User: What is the target, and where does the binder sit? These are the sequences.

Target: MDNQLIIPFLEELELEGLNENVDQAISNLLSDWERIKVELEGLYRNRDQKSTLQGMKKGIGLFIQFLYWSNDRQINSKEPILINHLVITPVNLDERLAYILSRPNLFHSYRQLSELMTEQAKQYAKKNIVKKRLNQKG

Starting binder: SFDLDDAVLEVKFFLYYVNPDDPFSKEKVKELKELISEAKNAKDAKEKIEAAREIIEILKELAEAGVGEPFDIDYFIDDLEDAIDEEENN

A model of the two together, with the target as the first chain:
Amino acid sequence: MDNQLIIPFLEELELEGLNENVDQAISNLLSDWERIKVELEGLYRNRDQKSTLQGMKKGIGLFIQFLYWSNDRQINSKEPILINHLVITPVNLDERLAYILSRPNLFHSYRQLSELMTEQAKQYAKKNIVKKRLNQKG
Amino acid sequence: SFDLDDAVLEVKFFLYYVNPDDPFSKEKVKELKELISEAKNAKDAKEKIEAAREIIEILKELAEAGVGEPFDIDYFIDDLEDAIDEEENN
């Protein structure tokens, strides 16, 4: 079995199954992330460590969900989270995400999570351009 | 962060985002790297606190030179000051 992602607060993540069009679900997820980003920056500015931890856990959940949905996969709450087999991922995802999970309250973890989100959004956008071109050939 | 080791680690990560061109700022980044190593290798809390206070002064100089995001530097300075207070009052 390939390496599993160890999530020490897995039960606190709000991971969901897909119940709508995946592109719309990702769009909604990215809007939620933008809202959480603004909240987190305010919380770090005010040094509210308890609330930053809760916001980071929610942000991490959104990112894991985004990873799966953008790779045409569904999260099964009864199985471990596996990222090694995902096709479109940010560079060095394993190390970067493992660090965030080990130290989620650090400001650097927030900056890294934000970069991971941006990188994955670029990968997802590139995938959609290729998908659109293939759908037009026929 | 309440942990001085964590506060210094945050400054180390800040260095991934700065690459100034001018000689003054380059020298200050070099001094900052040396101070981070001194704090990591400190033999006791007194040495670690002294290195951390020097880190704060370098961060203020970098901020005046326009190096780095002001929000981030203010956060690192506040984090270091809180962590030093915790270490001294422990």

Advisor: The target is a YpoC-like domain-containing protein from Bacillaceae. Its site includes Y44, R45, Q49, Y99, F107, H108, R111, Q112 and E115 on helices, with R47, R103 and L106 in loops. The 90-residue minibinder meets it through helices 1 and 4. All structures and binding changes here are computed predictions, with no laboratory measurement behind them.

User: Each step mutates the best binder so far, the parent. Suppose F2I and D79L are present. Is the binder predicted to become poorer?

Advisor: No, the prediction is a better one, and it becomes the parent. On helix 4, L79 packs against the target's R47 where D79 forms a salt bridge. Loop position 2 gives up a faint touch on target Q49. The binder's Y16 and Y17 also engage target H108, while its D6 loses a salt bridge to R103, so no single change earns the credit.

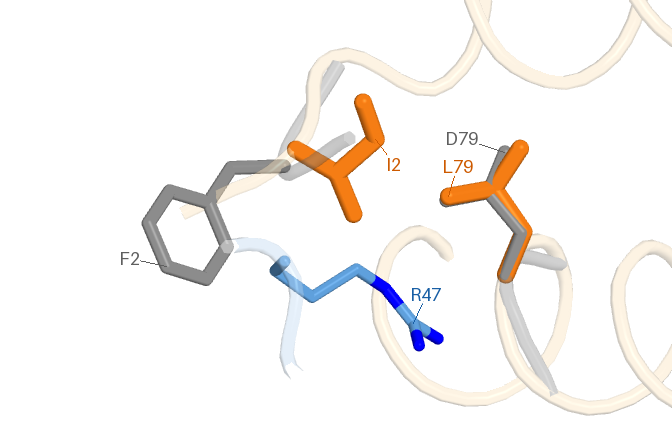
D79L and F2I with target R47, the old binder overlaid on the new pose; old side chains are gray, new ones orange and target residues blue. These views use one predicted model apiece and draw its polar contacts as dashes; the text goes by what most predictions agree on, which may be fewer bonds.

User: Explain whether the L9M, Y17L variant gains or loses affinity.

Advisor: It loses predicted affinity and is dropped. Position 9 on helix 1 has no steady contact either way. Y17 hydrogen-bonds to the target's H108 and packs on H108, R111, Q112 and E115. Leucine keeps only the packing on H108 and R111, which may matter in this parent.

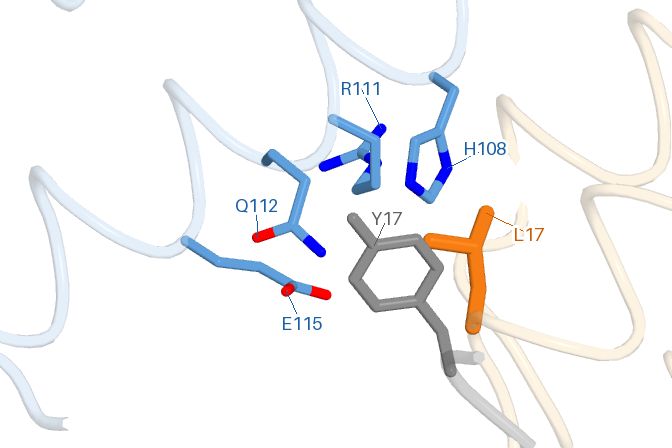
Y17L with target H108, R111, Q112 and E115.

User: Do F13Y and Y17I improve binding?

Advisor: No, they make predicted binding worse, so the parent stays. Y13 on helix 1 adds packing on the target's Y99 to that on H108, but I17 has no steady contact. Isoleucine, branched near the backbone, may lack the reach.

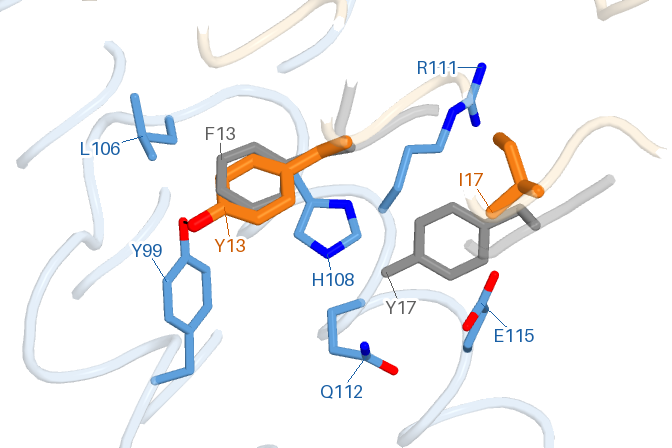
Y17I and F13Y with target Y99, H108, R111, Q112 and E115.

User: If E69R and Y75W are the only differences from the parent, does binding remain the same?

Advisor: No, it is predicted to fall sharply, and both are discarded. Arginine should relieve repulsion between the binder's loop residue E69 and target E115, while tryptophan enlarges a helix 4 ring lying against target Y44 and F107. The variant cannot be placed reliably, so the cause is uncertain.

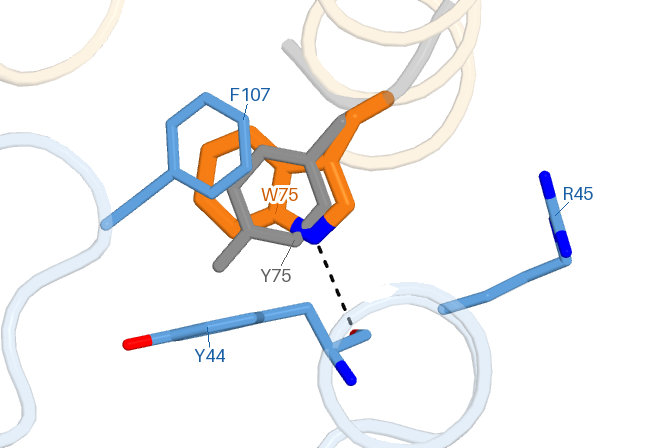
Y75W with target Y44, R45 and F107.

User: Does the binder bind better with F13A and L79R?

Advisor: No, worse in the prediction, and neither is kept. A13 still touches the target's H108, but the binder's Y17 loses its hydrogen bond there. R79 packs on target R47 while bringing two positive charges together, a plausible penalty.

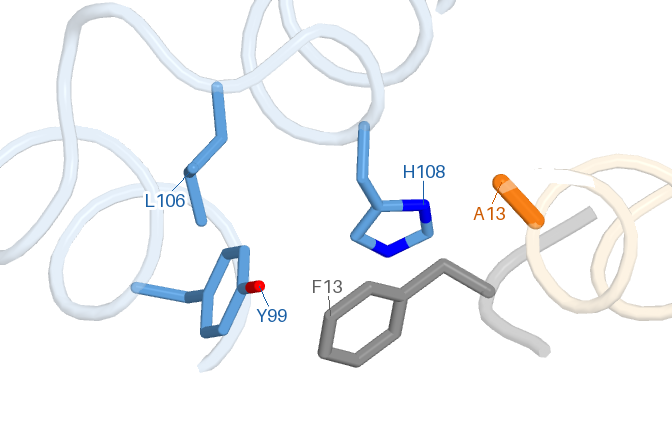
F13A with target Y99, L106 and H108.

User: Could F13G and Y17L cost the binder some grip?

Advisor: Yes, the predicted grip loosens, and the parent stands. Both remove rings that rest on the target's H108, and glycine tends to destabilize helices. With no trustworthy pose, the contacts cannot settle the reason.

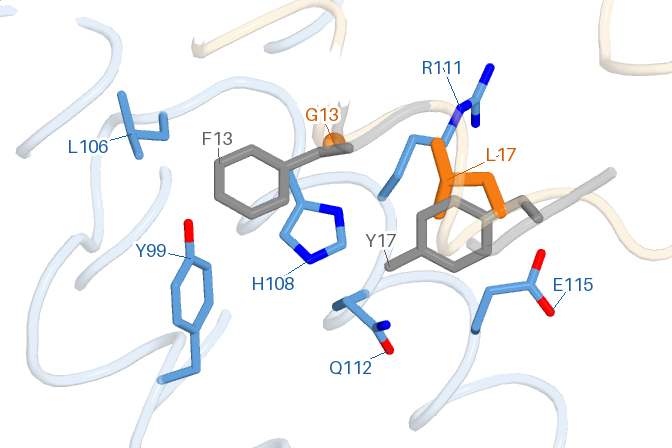
Y17L and F13G with target Y99, H108, R111, Q112 and E115.

User: Suppose E69D and Y75T are present. Is the binder poorer?

Advisor: Yes, it is predicted to be far poorer and is set aside. Aspartate shortens position 69, which packs on target R111, and threonine removes the ring against target Y44 and F107. The placement is uncertain, and both positions remain suspects.

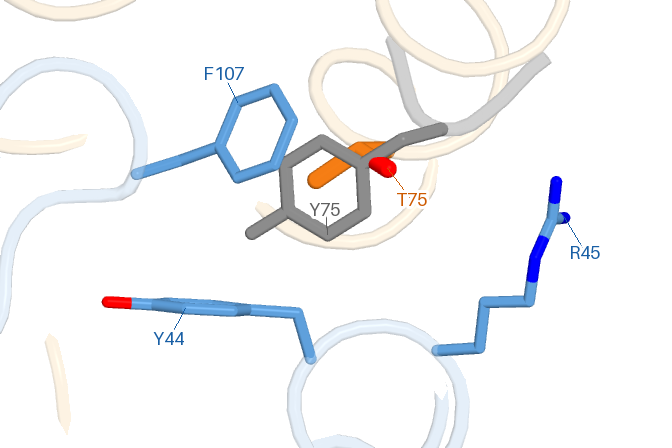
Y75T with target Y44, R45 and F107.

User: Does the Y16L, S25V variant gain or lose affinity?

Advisor: It gains predicted affinity and becomes the parent. On helix 1, L16 only grazes the target's H108, where Y16 packs, and the binder's Y17 loses its hydrogen bond to H108. Position 25 on helix 2 makes no steady contact either way. The contacts do not explain this gain.

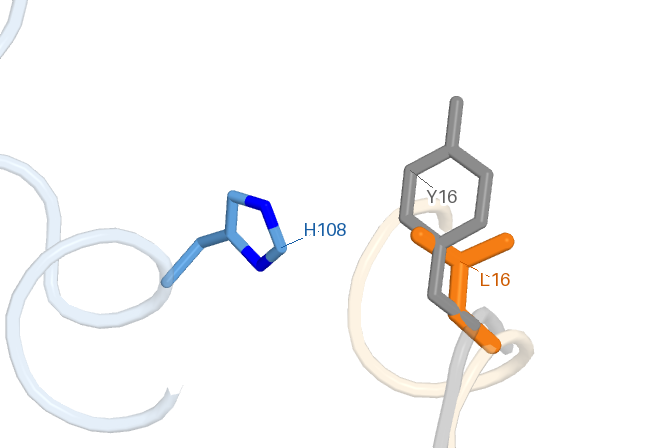
Y16L with target H108.

User: Do Y75Q and F76I improve binding?

Advisor: No, predicted binding worsens, so neither stays. Both helix 4 rings pack on the target's F107. Q75 instead hydrogen-bonds to the backbone of target N105 and F107, and I76 loses contact. The binder shifts, and its E10 loses hydrogen bonds to the backbone of F107 and H108. The rings may help hold it in register.

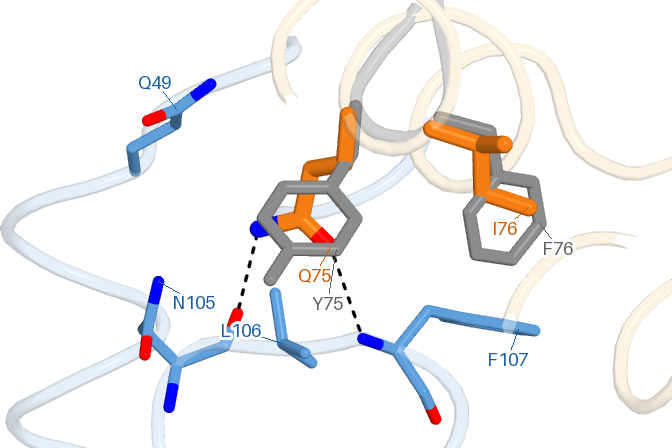
Y75Q and F76I with target N105, L106 and F107, the old binder overlaid on the new pose.

User: If only Y17Q and F71V differ, is binding the same?

Advisor: No, it is expected to decrease, and the parent is retained. Q17 loses the packing on target H108 and R111. On helix 4, F71 touches target E41, R45 and F107, whereas valine reaches only R45. Lost packing probably outweighs a new salt bridge from binder D78 to target R47.

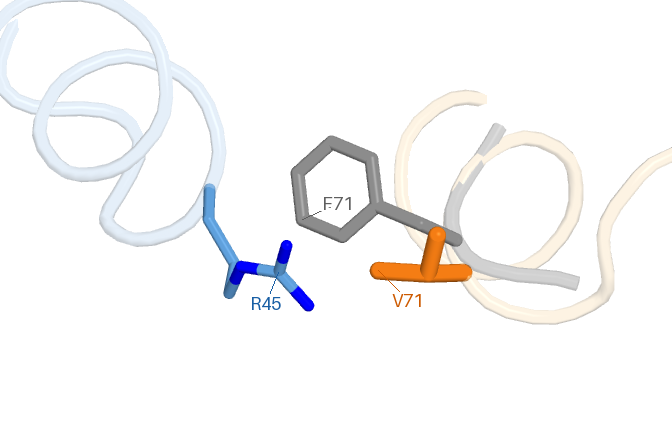
F71V with target R45, the old binder overlaid on the new pose.

User: Does the present parent bind better with F13G and Y17L?

Advisor: Yes, better in the prediction, and both are carried forward. G13 merely brushes the target's Y99 and H108, and L17 packs on R111 and Q112. The binder's D6 and L9 now pack on target L106, and the L9 backbone hydrogen-bonds to Y99. Removing bulk may let helix 1 settle closer. The same pair fares worse before Y16L and S25V are present, so its effect depends on the rest of the binder.

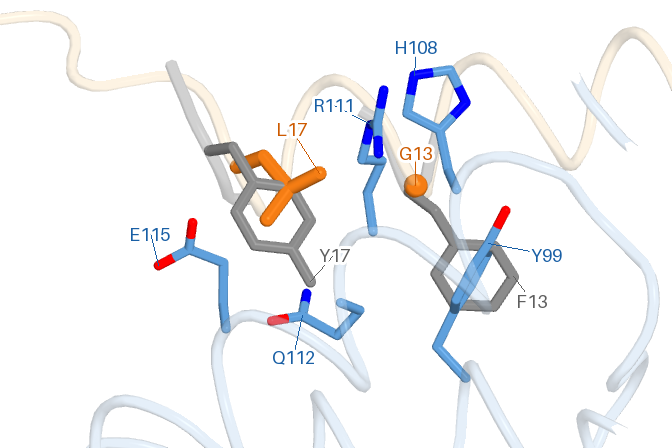
Y17L and F13G with target Y99, H108, R111 and Q112, the old binder overlaid on the new pose.

User: Could K12V and G13I cost some grip?

Advisor: Yes, the predicted grip loosens greatly, and both are rejected. K12 and G13 each graze the target's Y99. Branched side chains might crowd that approach or strain helix 1, but no dependable pose emerges to show it.

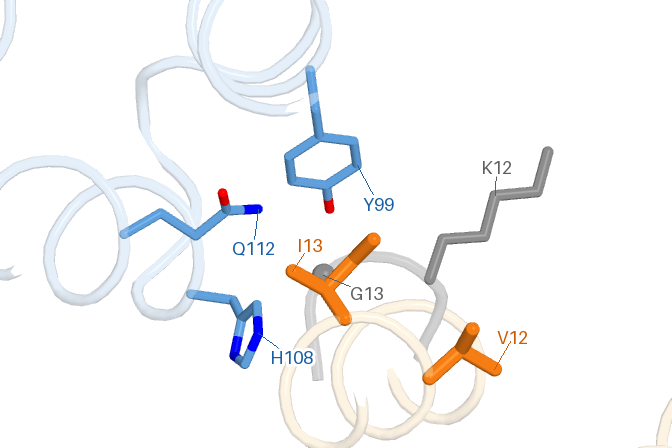
G13I and K12V with target Y99, H108 and Q112.

User: Suppose F14L and L17I are present. Is the binder poorer?

Advisor: Yes, far poorer by prediction, so the parent stays. The mutations remove a helix 1 ring from the target's H108 and reshape the side chain on R111 and Q112. Either could matter, and the variant's position is unresolved.

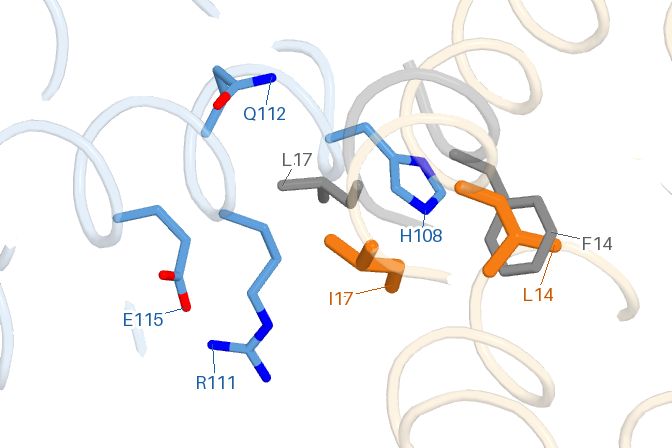
L17I and F14L with target H108, R111, Q112 and E115, the variant overlaid on the parent's pose.

User: Does the L16A, L17F variant gain or lose affinity?

Advisor: It loses much predicted affinity and is dropped. In this parent L16 packs on the target's E95 and Y99, while alanine only skims H108. F17 touches target H108, R111, Q112 and E115, but the binder shifts, losing the D6 salt bridge to R103 and the L9 backbone bond to Y99. Extra local packing apparently cannot offset displacing helix 1.

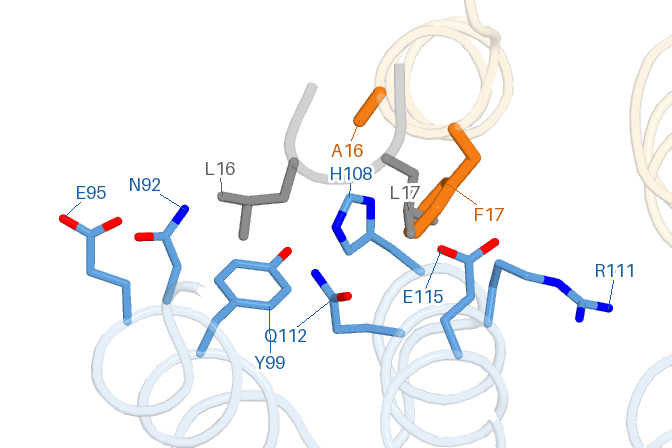
L17F and L16A with target E95, Y99, H108, R111, Q112 and E115.

User: Do I2L and F71Y improve binding?

Advisor: No, predicted binding is far worse, and neither is kept. Position 2 just grazes the target's Q49 either way. Y71 loses the packing on target R45, binder D72 stops packing on F107 and R111, and binder Y75 leaves Y44. The added hydroxyl may unseat helix 4.

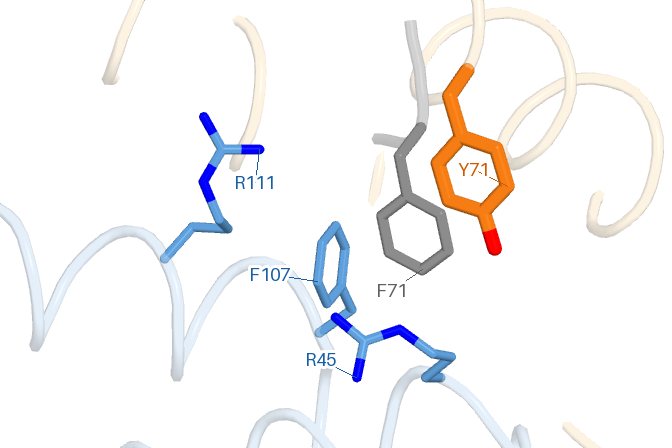
F71Y with target R45, F107 and R111.

User: If A51P and D74E are the only differences, does binding remain the same?

Advisor: No, it is predicted to increase, making this the parent. Neither position 51 on helix 3 nor 74 on helix 4 has steady target contact, before or after. Glutamate suits helices better than aspartate, so an indirect effect is possible, but the contacts offer no explanation.

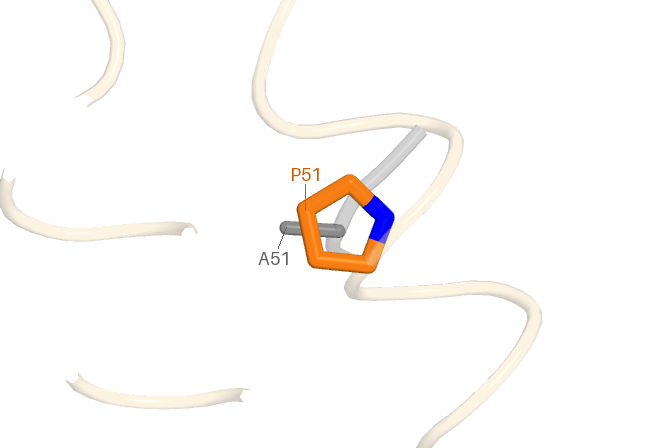
A51P, with no target residue near enough to draw.

User: Does the binder bind better with G13M and Y75F?

Advisor: No, far worse in the prediction, and the parent stands. F75 still packs on the target's Y44 and F107, but lacks tyrosine's hydrogen bonds to Q49 and the Y44 backbone. M13 packs on target Y99 and H108, while binder D6 loses R103 and the L9 backbone loses its bond to Y99. Both the missing hydroxyl and the added bulk may contribute.

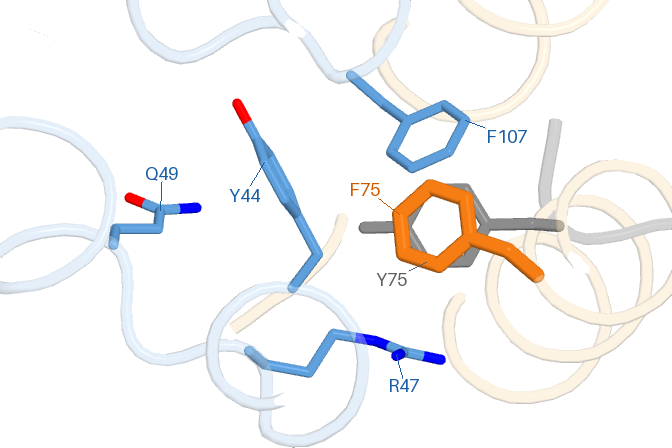
Y75F with target Y44, R47, Q49 and F107.

User: Could E10M and F71Q cost some grip?

Advisor: Yes, the predicted grip weakens sharply, and both are discarded. E10 on helix 1 hydrogen-bonds to the backbone of target F107 and H108, which methionine cannot mimic well. Glutamine removes the ring on target R45. No reliable pose is found, and the effects cannot be separated.

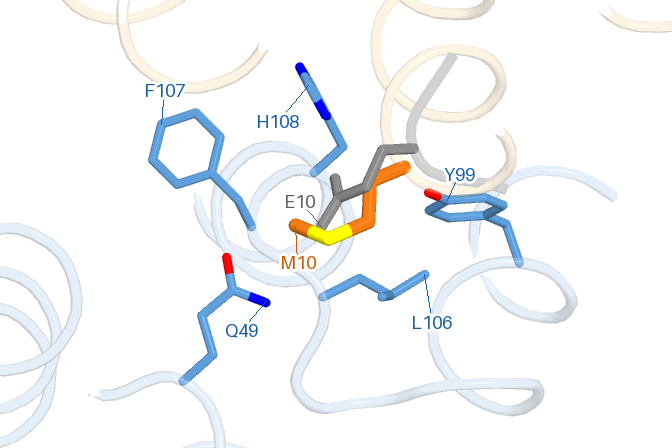
E10M with target L106, F107 and H108, the variant overlaid on the parent's pose.

User: Suppose D6Y and E10W are present. Is the binder poorer?

Advisor: Yes, it is predicted to be far poorer, so the parent remains. Bulky rings replace the helix 1 acids that pair with target R103 and the F107 and H108 backbone. Losing those polar anchors is a likely cause, though the pose is too uncertain to confirm it.

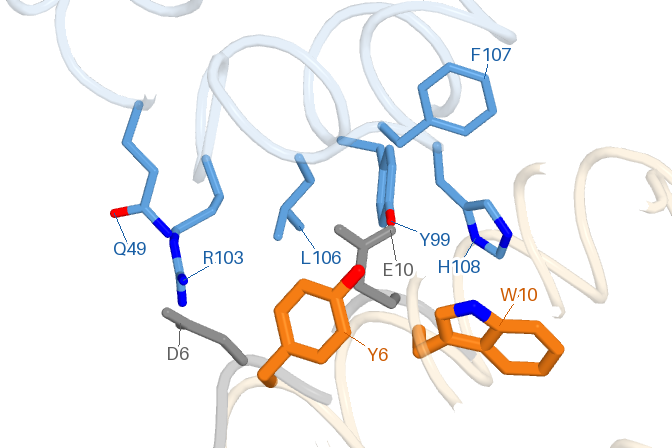
E10W and D6Y with target R103, L106, F107 and H108.

User: Which design is best overall?

Advisor: The one carrying F2I, F13G, Y16L, Y17L, S25V, A51P, D74E and D79L. It is predicted to bind far better than the start, with a confidently modelled interface.

Final binder: SIDLDDAVLEVKGFLLLVNPDDPFVKEKVKELKELISEAKNAKDAKEKIEPAREIIEILKELAEAGVGEPFDIEYFIDLLEDAIDEEENN

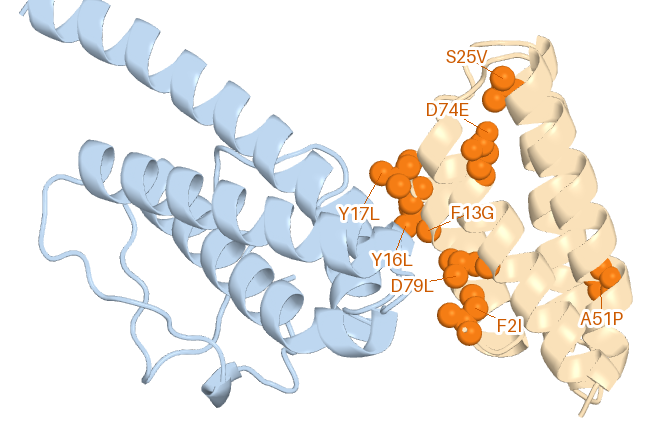
The final complex, with the target pale blue, the binder pale orange and side chains that differ from the start as orange spheres.

User: What does this target want from a binder?

Advisor: Mutations come in pairs, so single-position preferences are inferences. On binder helix 1, the predictions favor acids at 6 and 10, facing target R103 and the F107 and H108 backbone. They favor phenylalanine at 14 against H108, leucine at 16 against E95 and Y99, and leucine at 17 against R111, Q112 and E115. Glycine at 13 seems to let L9 reach target Y99 and L106, but it and L17 help only with Y16L and S25V present.

On helix 4, they favor phenylalanine at 71 against target R45 and at 76 against H108. Tyrosine at 75 offers a ring for target Y44 and F107 and a hydroxyl for Q49 and the Y44 backbone. Binder D72 pairs with target R111, and D78 and D82 with R47.

The predictions argue against replacing E10, F71 or Y75, adding positive charge beside target R47, or restoring bulk at 13 once helix 1 has settled.